A binder for this bacterial polymerase beta nucleotidyltransferase domain-containing protein faces a mixed surface, where nonpolar side chains lie among acidic and basic ones. Covering nonpolar groups is generally favorable, but taking water away from a charge is costly unless a polar partner replaces it. The binder here is a 121-residue nanobody.

Target sequence: MKKVKNYEIYNLVKQIVRIIRRYIPDKNYKIYLYGSWMKGNALPNSDIDIAIYGQTEVDALIMIKIKDEIENLPTLRSIDLIDLNLVSENFKVSILQKGEKVDG

Starting nanobody: EVQLVESGGRLVRTGGSLRLSCAASGRVDSVIATGWFRQAPGKEREVVAAINMRTGDTWHADFVKGRFTISRDNAKNTVYLQMNSLKPEDTAVYYCAALEADRYSSSRFYWGQGTQVTVSS

Modelled complex:
């Protein structure tokens, strides 16, 4: 992952991607890291913000299982997971332009 | 912004039946899925069943298939868990959770306070 300098965060993002791919193996669904880690102003305990984007929204039944498994990760950090098909166009474009694609 | 209240938990005998209710209030239109979870003492929380609030599609964990059924009443903003053929290992606190999609921020889980189900031998 480019621009991510914290080795602990890199490994945690890889674990999150692994969880997501167990439920969404289709690589046409891209996974992005965004928020303070991409802006360069992250604190050591800053939240991790992850976005998924594919041709259609992810089934909410799949999302509930992914988010449950992510919540069980052994970390004190808050981890947000969003589907860009469900957010405003401006927010989606901002993440696609400024975020880092971490898989897919 | 979404509040969930579970009800219906009680003591029942092995083989009995019970229906749990999850009443939602607040920004209920933004809820895209509702799930039932359970946690027994000393065990990890586990997902039992879920319903897609937009399509009506349901999912049930293998350990409850044929015994538990999730359903909903949209007019009452309520999701149910019908539990049949109850076993002592079904003893747990049951929680409902709602997955909200917010168009301007991250999606969130909202949790109820839980309702105790106890199945006696």
């Amino acid at each position: 992952m480019k621009k991510v300098k914290n080795y602990e965060i890199y490994n945690l993002v890889k674990q999150i991607v692994r969880i997501i791919r167990r439920y969404i193996p289709d690589k046409n669904y891209k996974i992005y890291l965004y928020g303070s880690w991409m802006k360069g102003n992250a604190l050591p305990n800053s939240d991790i913000d992850i976005a998924i984007y594919g041709q259609t929204e992810v089934d909410a039944l799949i999302m509930i299982k992914i988010k449950d498994e992510i919540e069980n990760l052994p970390t004190l950090r808050s981890i947000d997971l969003i589907d860009l098909n469900l957010v405003s166009e401006n927010f989606k474009v901002s993440i696609l332009q400024k975020g880092e694609k971490v898989d897919g | 912004e979404v509040q969930l209240v579970e009800s219906g938990g009680r003591l029942v005998r092995t083989g009995g039946s019970l229906r749990l209710s999850c009443a939602a209030s607040g920004r209920v239109d933004s809820v895209i899925a509702t799930g039932w979870f359970r946690q027994a003492p000393g065990k990890e929380r586990e997902v039992v069943a879920a319903i897609n609030m937009r399509t009506g599609d349901t999912w049930h964990a293998d350990f409850v298939k044929g015994r538990f059924t999730i359903s909903r009443d949209n007019a009452k903003n309520t999701v149910y868990l019908q539990m049949n053929s109850l076993k002592p290992e079904d003893t747990a606190v049951y929680y409902c959770a709602a997955l909200e999609a917010d168009r301007y921020s991250s999606s969130r889980f909202y949790w109820g306070q839980g309702t105790q189900v106890t199945v006696s031998s």

Every structure and binding outcome below is computed, and none is measured. Residues are numbered sequentially along each chain, without an antibody numbering scheme.

Initially, the nanobody's three binding loops (CDR1, CDR2 and CDR3) and its framework meet a helical stretch of the target from Ala60 to Glu71, while CDR3 also reaches a strand at target Asp80 and Leu81. Each trial mutates the working design, meaning the best nanobody so far, and is judged against it.

## Trial 1: position 109

With Phe109 to Leu in CDR3, predicted affinity comes out ahead of the starting design's. Phenylalanine packs against target Ile64 and Lys67; leucine keeps both and adds Asp68 and Glu71. Binder Val47 and Leu99 gain packing, and binder Trp111 gains a hydrogen bond to target Glu71. The smaller, branched side chain may let the helix seat more closely. Leu109 joins the working design.

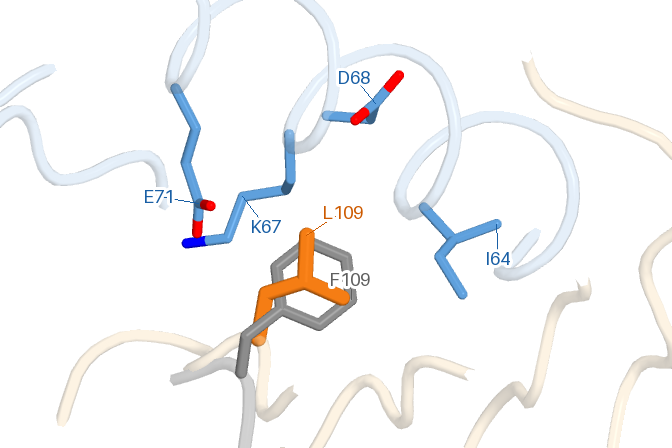
Phe109 to Leu, with the old side chain gray, the new one orange, and target Ile64, Lys67, Asp68 and Glu71 blue. Dashes in these pictures mark polar contacts in a single prediction; the discussion ignores those that don't recur across predictions.

## Trial 2: position 33

Ala33 to Lys in CDR1 is predicted to be strongly unfavorable for binding. Alanine's methyl group rests on target Ala60 and Ile64, whereas the variant cannot be placed reliably. A long, charged side chain probably fits this nonpolar spot poorly. Ala33 stays.

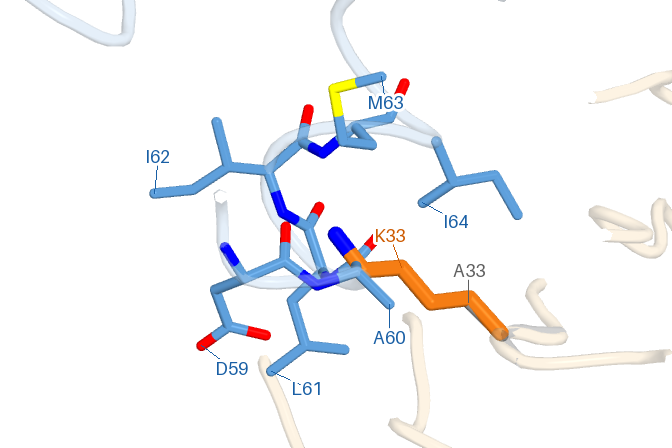
Ala33 to Lys, laid onto the earlier pose beside target Ala60, Leu61 and Ile64.

## Trial 3: positions 57 and 106

With Asp57 to Ile in CDR2 and Ser106 to Arg in CDR3, predicted binding stays about the same. Either residue at 57 only grazes target Leu61. Arg106 turns serine's faint contacts into a salt bridge with target Asp80 and packing on Ile82. The cost of dehydrating the charges may offset their attraction. Neither mutation is kept.

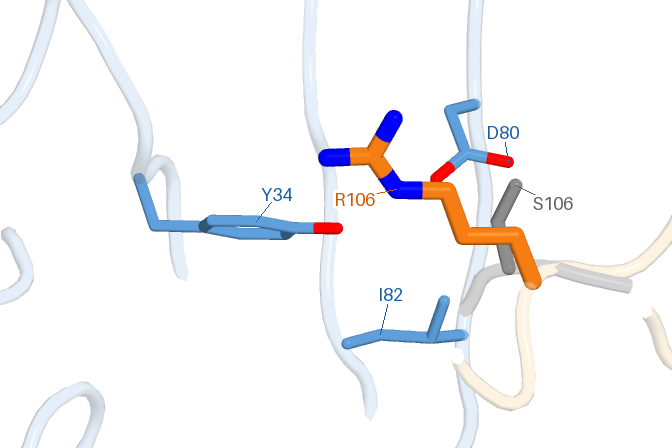
Ser106 to Arg beside target Tyr34, Asp80 and Ile82.

## Trial 4: position 106

With Ser106 to Asn, modelled engagement of the target persists essentially unchanged. Both small polar residues merely brush target Asp80 and Ile82, so the exchange appears to add little. The working design keeps serine.

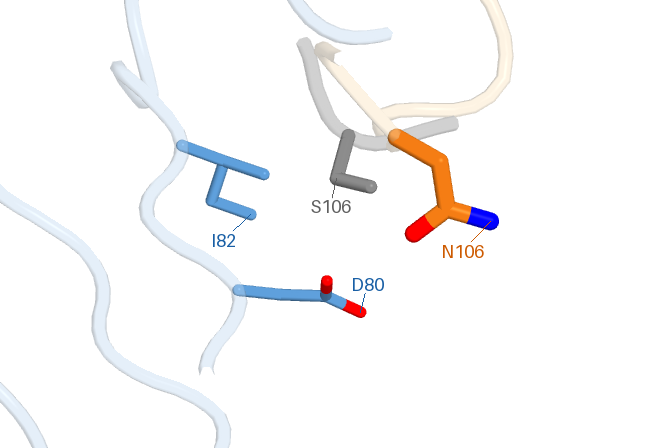
Ser106 to Asn beside target Asp80 and Ile82.

## Trial 5: position 109

For Leu109 to Trp, the prediction is greatly impaired binding. Tryptophan retains target Ile64 and Lys67 and reaches Met63, but gives up Asp68 and Glu71. The binder's Val47 packing and Trp111 hydrogen bond also disappear, suggesting that the bulky indole unseats its neighbors. Leu109 stays.

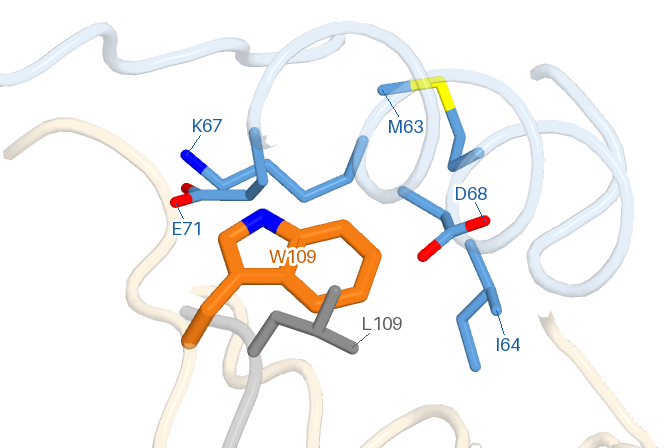
Leu109 to Trp among target Met63, Ile64, Lys67, Asp68 and Glu71.

## Trial 6: positions 52 and 104

The form carrying Asn52 to Trp in CDR2 and Tyr104 to Phe in CDR3 is predicted to perform far worse than the working design. Asn52 hydrogen-bonds to target Asp59 and lies against Leu61, while Tyr104 has no consistent contact. The variant has no dependable placement. Replacing a small polar partner with a large ring is a plausible cause, but neither mutation is tested alone. Both are dropped.

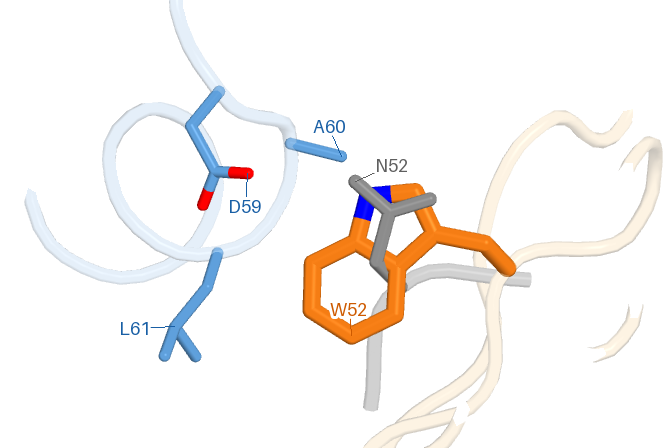
Asn52 to Trp beside target Asp59, Ala60 and Leu61.

## Trial 7: positions 107 and 109

With Ser107 to Asp and Leu109 to Asn in CDR3, computed affinity comes out behind. A backbone hydrogen bond from Ser107 to target Lys67 gives way to a negative charge near target Asp80. Asn109 exchanges leucine's broad packing for a hydrogen bond to the backbone of target Ile64. Repulsion and lost packing could each contribute, and neither mutation is kept.

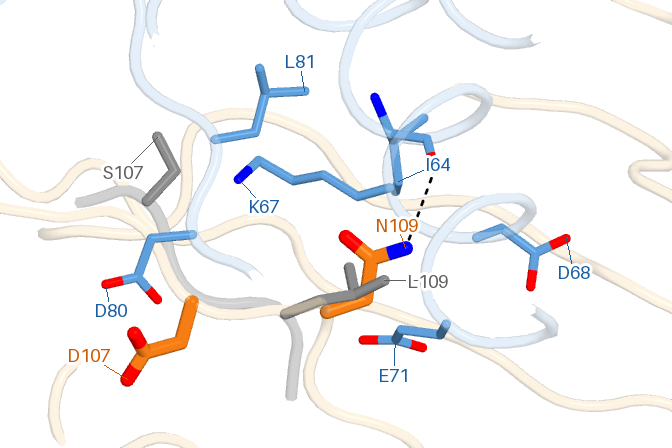
Ser107 to Asp and Leu109 to Asn with target Ile64, Lys67, Asp80 and Leu81.

## Trial 8: positions 103 and 106

Arg103 to Asn with Ser106 to Asn, both in CDR3, has no appreciable predicted effect. Neither residue at 103 holds a steady contact, and Asn106 only skims target Asp80. With little lost or gained at the interface, the working design stands.

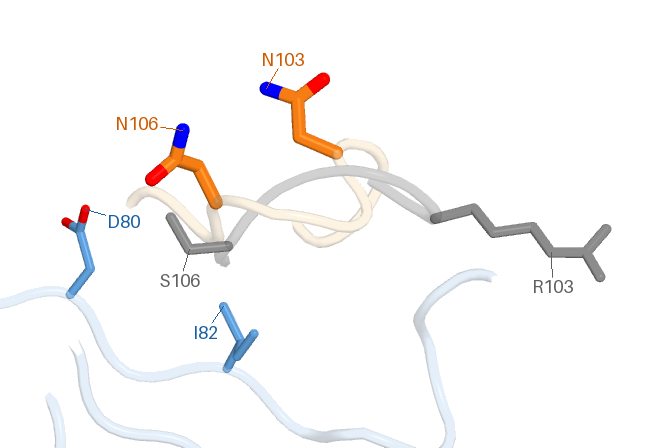
Arg103 to Asn and Ser106 to Asn with target Asp80 and Ile82, the old binder laid onto the new pose.

## Trial 9: positions 50 and 99

With Ala50 to Glu in CDR2 and Leu99 to Ser in CDR3, predicted binding goes down sharply. Originally, Ala50 lightly touches target Leu61 and Ile64, and Leu99 covers target Met63, Ile64 and Lys67. The variant sits differently: Glu50 hydrogen-bonds to target Thr75 and the Leu76 backbone and pairs with Arg77, while Ser99 makes only faint contacts. Two polar replacements may make the original helix face untenable. Both are discarded.

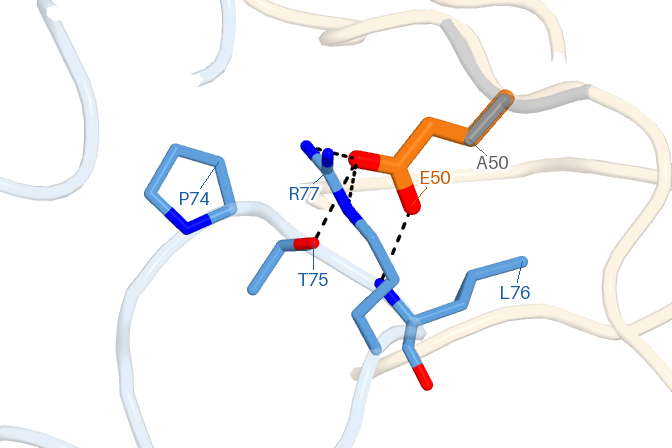
Ala50 to Glu with target Thr75, Leu76 and Arg77, the old binder laid onto the new pose.

## Trial 10: positions 105 and 107

With Ser105 to Thr and Ser107 to Arg in CDR3, modelled engagement wanes. Thr105 firms up a light contact with target Ile82, and binder Tyr104 gains packing on target Phe91. Arg107, however, loses the backbone hydrogen bond to target Lys67 and only grazes that residue and Leu81. This loss may outweigh the gains, though the mutations are not separated. Neither is kept.

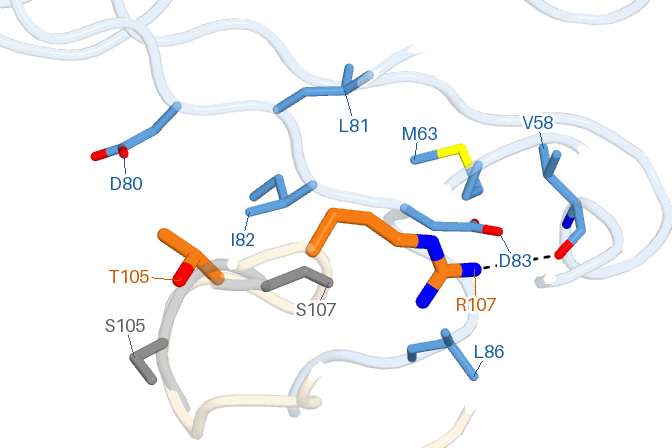
Ser105 to Thr and Ser107 to Arg with target Met63, Asp80, Leu81 and Ile82.

## Trial 11: position 103

For Arg103 to Val, the prediction is essentially unaltered binding. Valine packs against Val87 in a target loop, where arginine has no stable partner. This small contact may be too peripheral to matter, and Arg103 stays.

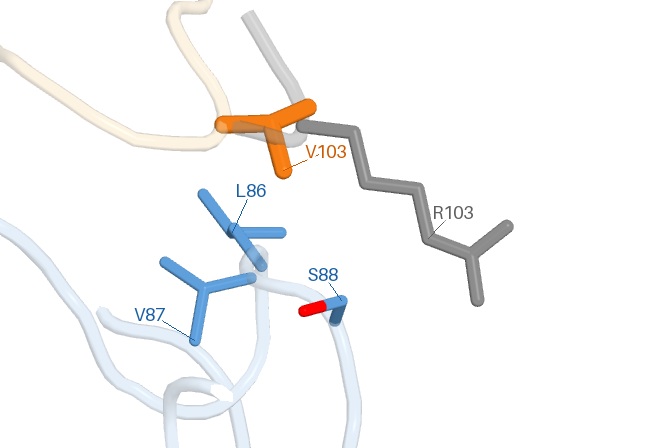
Arg103 to Val beside target Leu86, Val87 and Ser88.

## Trial 12: position 108

The form with Arg108 to Trp in CDR3 is predicted to perform worse than the working design. Both side chains scarcely reach target Lys67, so the contacts do not explain the decline. Arg108 stays.

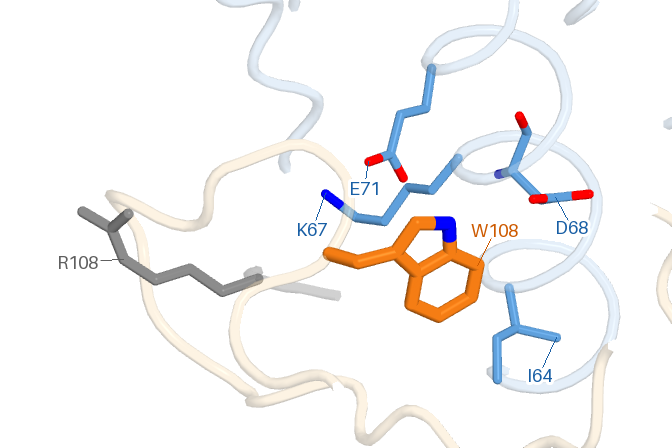
Arg108 to Trp with target Ile64, Lys67, Asp68 and Glu71.

## Trial 13: position 58

With Thr58 to Leu in CDR2, computed affinity comes out about even. Leucine, like threonine, only brushes target Leu61, so its extra nonpolar surface seems unused. Binder Asp57 now lies near the like charge of target Asp59, without an evident net penalty. Thr58 stays.

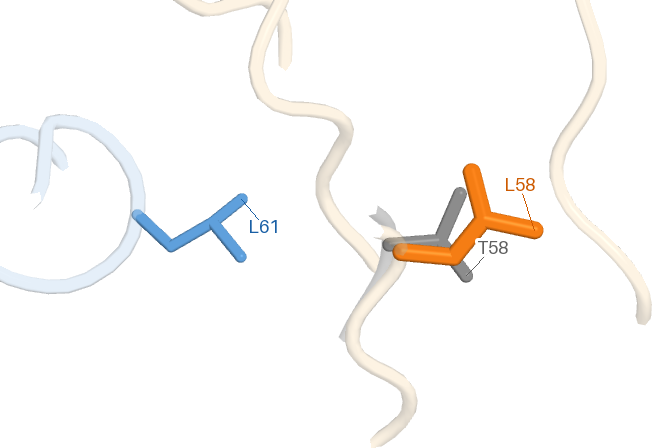
Thr58 to Leu beside target Leu61.

## Trial 14: positions 58 and 104

Thr58 to Arg with Tyr104 to Phe has little predicted effect on binding. Position 58 remains at the fringe of target Leu61, and position 104, previously without a steady partner, just reaches target Val87 and Phe91. Such glancing contacts probably bury little surface. Neither mutation is adopted.

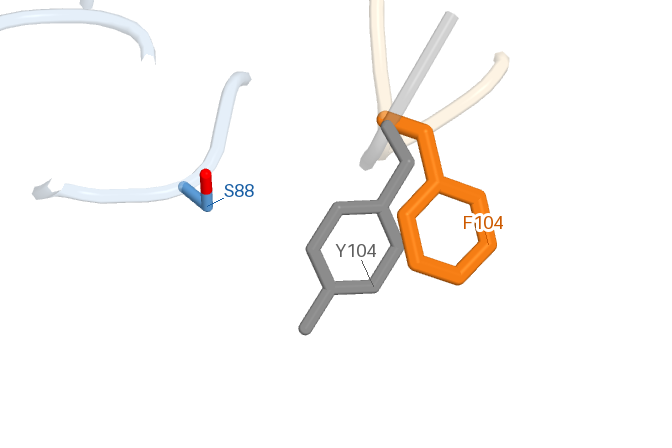
Tyr104 to Phe beside target Ser88.

## Trial 15: position 109

With Leu109 to His, predicted binding goes down. Histidine still lies against target Lys67 and Glu71 and adds a hydrogen bond to the latter, but loses Ile64 and Asp68. The polar bond apparently cannot replace that packing. Leucine, the only residue tried here that spans all four, stays.

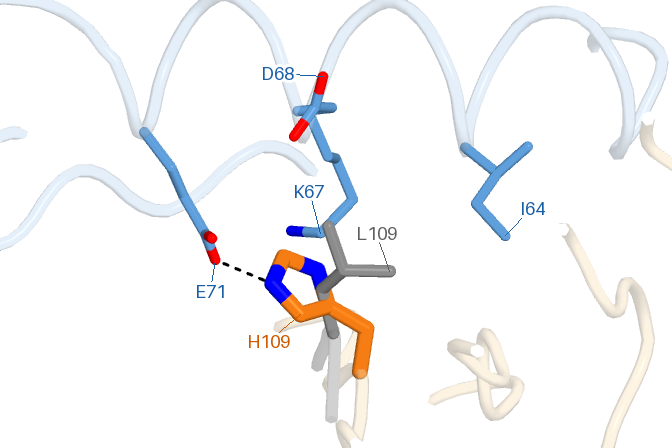
Leu109 to His among target Ile64, Lys67, Asp68 and Glu71.

## Trial 16: positions 103 and 104

For Arg103 to Ile with Tyr104 to Ser, the prediction is roughly unaltered binding. Neither position touches the target consistently before or after, which may explain why such different side chains are tolerated. The working design is unchanged.

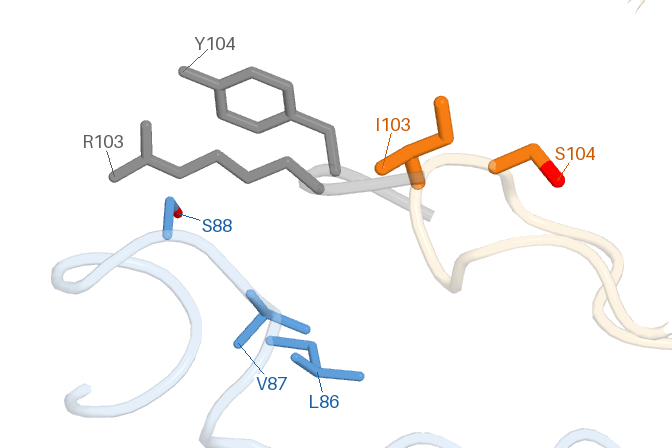
Arg103 to Ile and Tyr104 to Ser with target Leu86, Val87 and Ser88.

## Trial 17: positions 105 and 106

The form carrying Ser105 to Arg and Ser106 to Pro is predicted to perform better than the working design. Arg105 only skims target Ile82 and Phe91, while Pro106 packs against target Asp80 and Ile82, which serine merely brushed. Binder Ser107 gains a backbone-to-backbone hydrogen bond with target Leu81, and binder Arg103 meets target Ser88, although binder Leu99 loses target Lys67.

Proline restricts backbone rotation and may hold the loop in a shape that suits the strand, but the credit belongs to the pair. Both mutations are carried forward.

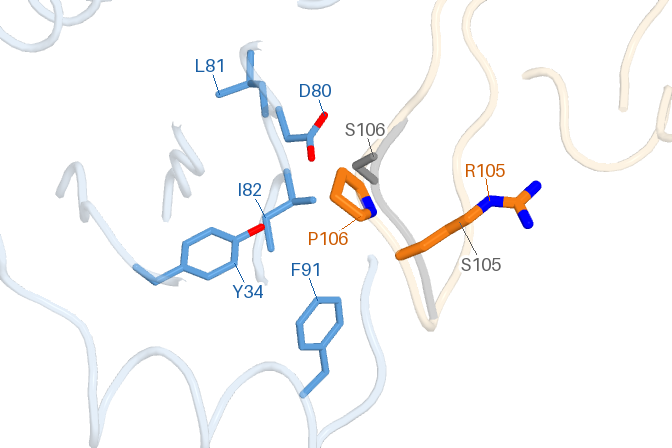
Ser105 to Arg and Ser106 to Pro with target Asp80, Leu81, Ile82 and Phe91.

## Trial 18: position 107

With Ser107 to Leu, modelled engagement intensifies. The backbone hydrogen bond with target Leu81 survives, and the new side chain packs against target Met63 and Leu81. Binder Trp59 gains contact with target Leu61, and binder Leu99 recovers target Lys67. Leucine appears to fill a nonpolar patch between helix and strand, consistent with the poorer predictions for the pairs containing Asp107 or Arg107. Leu107 joins the working design.

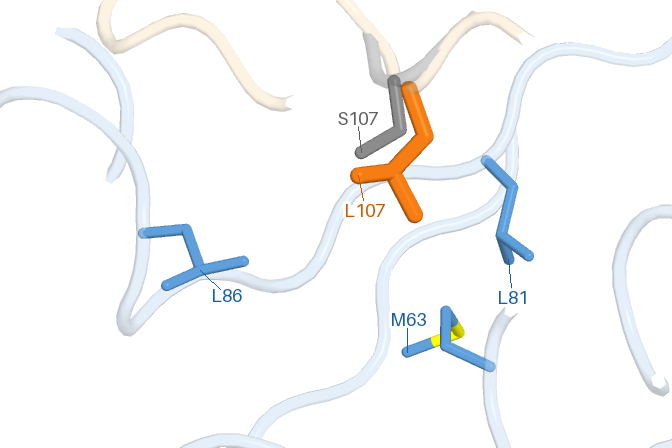
Ser107 to Leu beside target Met63, Leu81 and Leu86.

## Trial 19: position 99

Leu99 to Phe is predicted to be strongly unfavorable. Phenylalanine touches the same target residues, Met63, Ile64 and Lys67, but other contacts suffer. Binder Ala33 loses target Ile64, binder Trp59 loses target Leu61, and binder Leu107 trades target Met63 for Ile82. The larger, rigid ring probably disturbs a close fit. Leu99 stays.

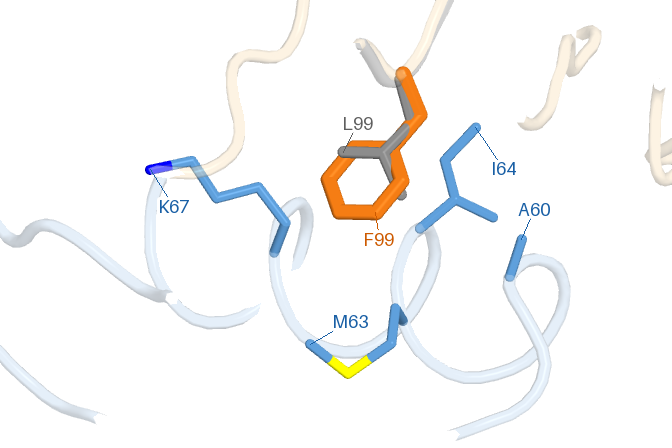
Leu99 to Phe among target Ala60, Met63, Ile64 and Lys67.

## What the target asks of a binder

The best design overall is that of trial 18, combining Ser105 to Arg, Ser106 to Pro, Ser107 to Leu and Phe109 to Leu. Its predicted binding is far better than the starting nanobody's, and its interface is modelled with confidence.

Final nanobody: EVQLVESGGRLVRTGGSLRLSCAASGRVDSVIATGWFRQAPGKEREVVAAINMRTGDTWHADFVKGRFTISRDNAKNTVYLQMNSLKPEDTAVYYCAALEADRYRPLRLYWGQGTQVTVSS

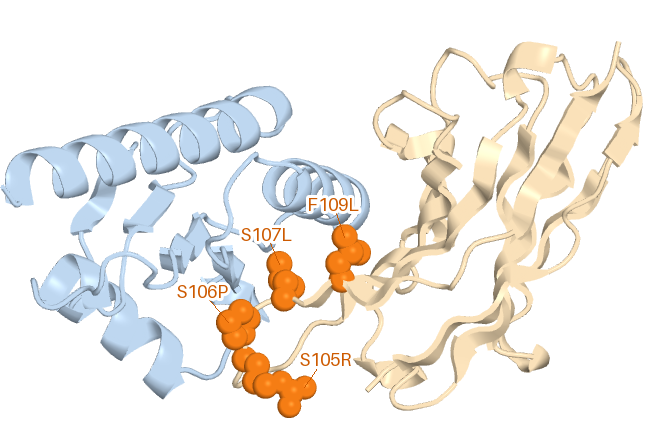
The whole final complex, with the target pale blue, the binder pale orange, and side chains that differ from the start as orange spheres.

The predictions favor closely fitted aliphatic side chains against the target helix: binder Ala33 on Ala60 and Ile64, binder Leu99 on Met63, Ile64 and Lys67, and binder Leu109 reaching from Ile64 to Glu71. At the target strand, they favor binder Pro106 together with Arg105, and a leucine at 107 that adds nonpolar packing to a backbone hydrogen bond.

Around this core, binder Phe37, Val47 and Trp59 supply further packing. Polar partners meet the target's acids, with binder Asn52 at Asp59, Arg54 at Glu57 and Arg45 at Asp68, although none of these surrounding residues is tested alone. Binder positions 57, 58, 103 and 104 appear tolerant but offer no clear gain.

The predictions argue against aromatic rings at binder positions 99 and 109, lysine at 33 and tryptophan at 108. Less directly, paired mutations caution against charge at 50 or 107, bulk at 52, and small polar residues at 99 or 109. On this surface, a new hydrogen bond or salt bridge is not expected to repay the loss of well-fitted packing.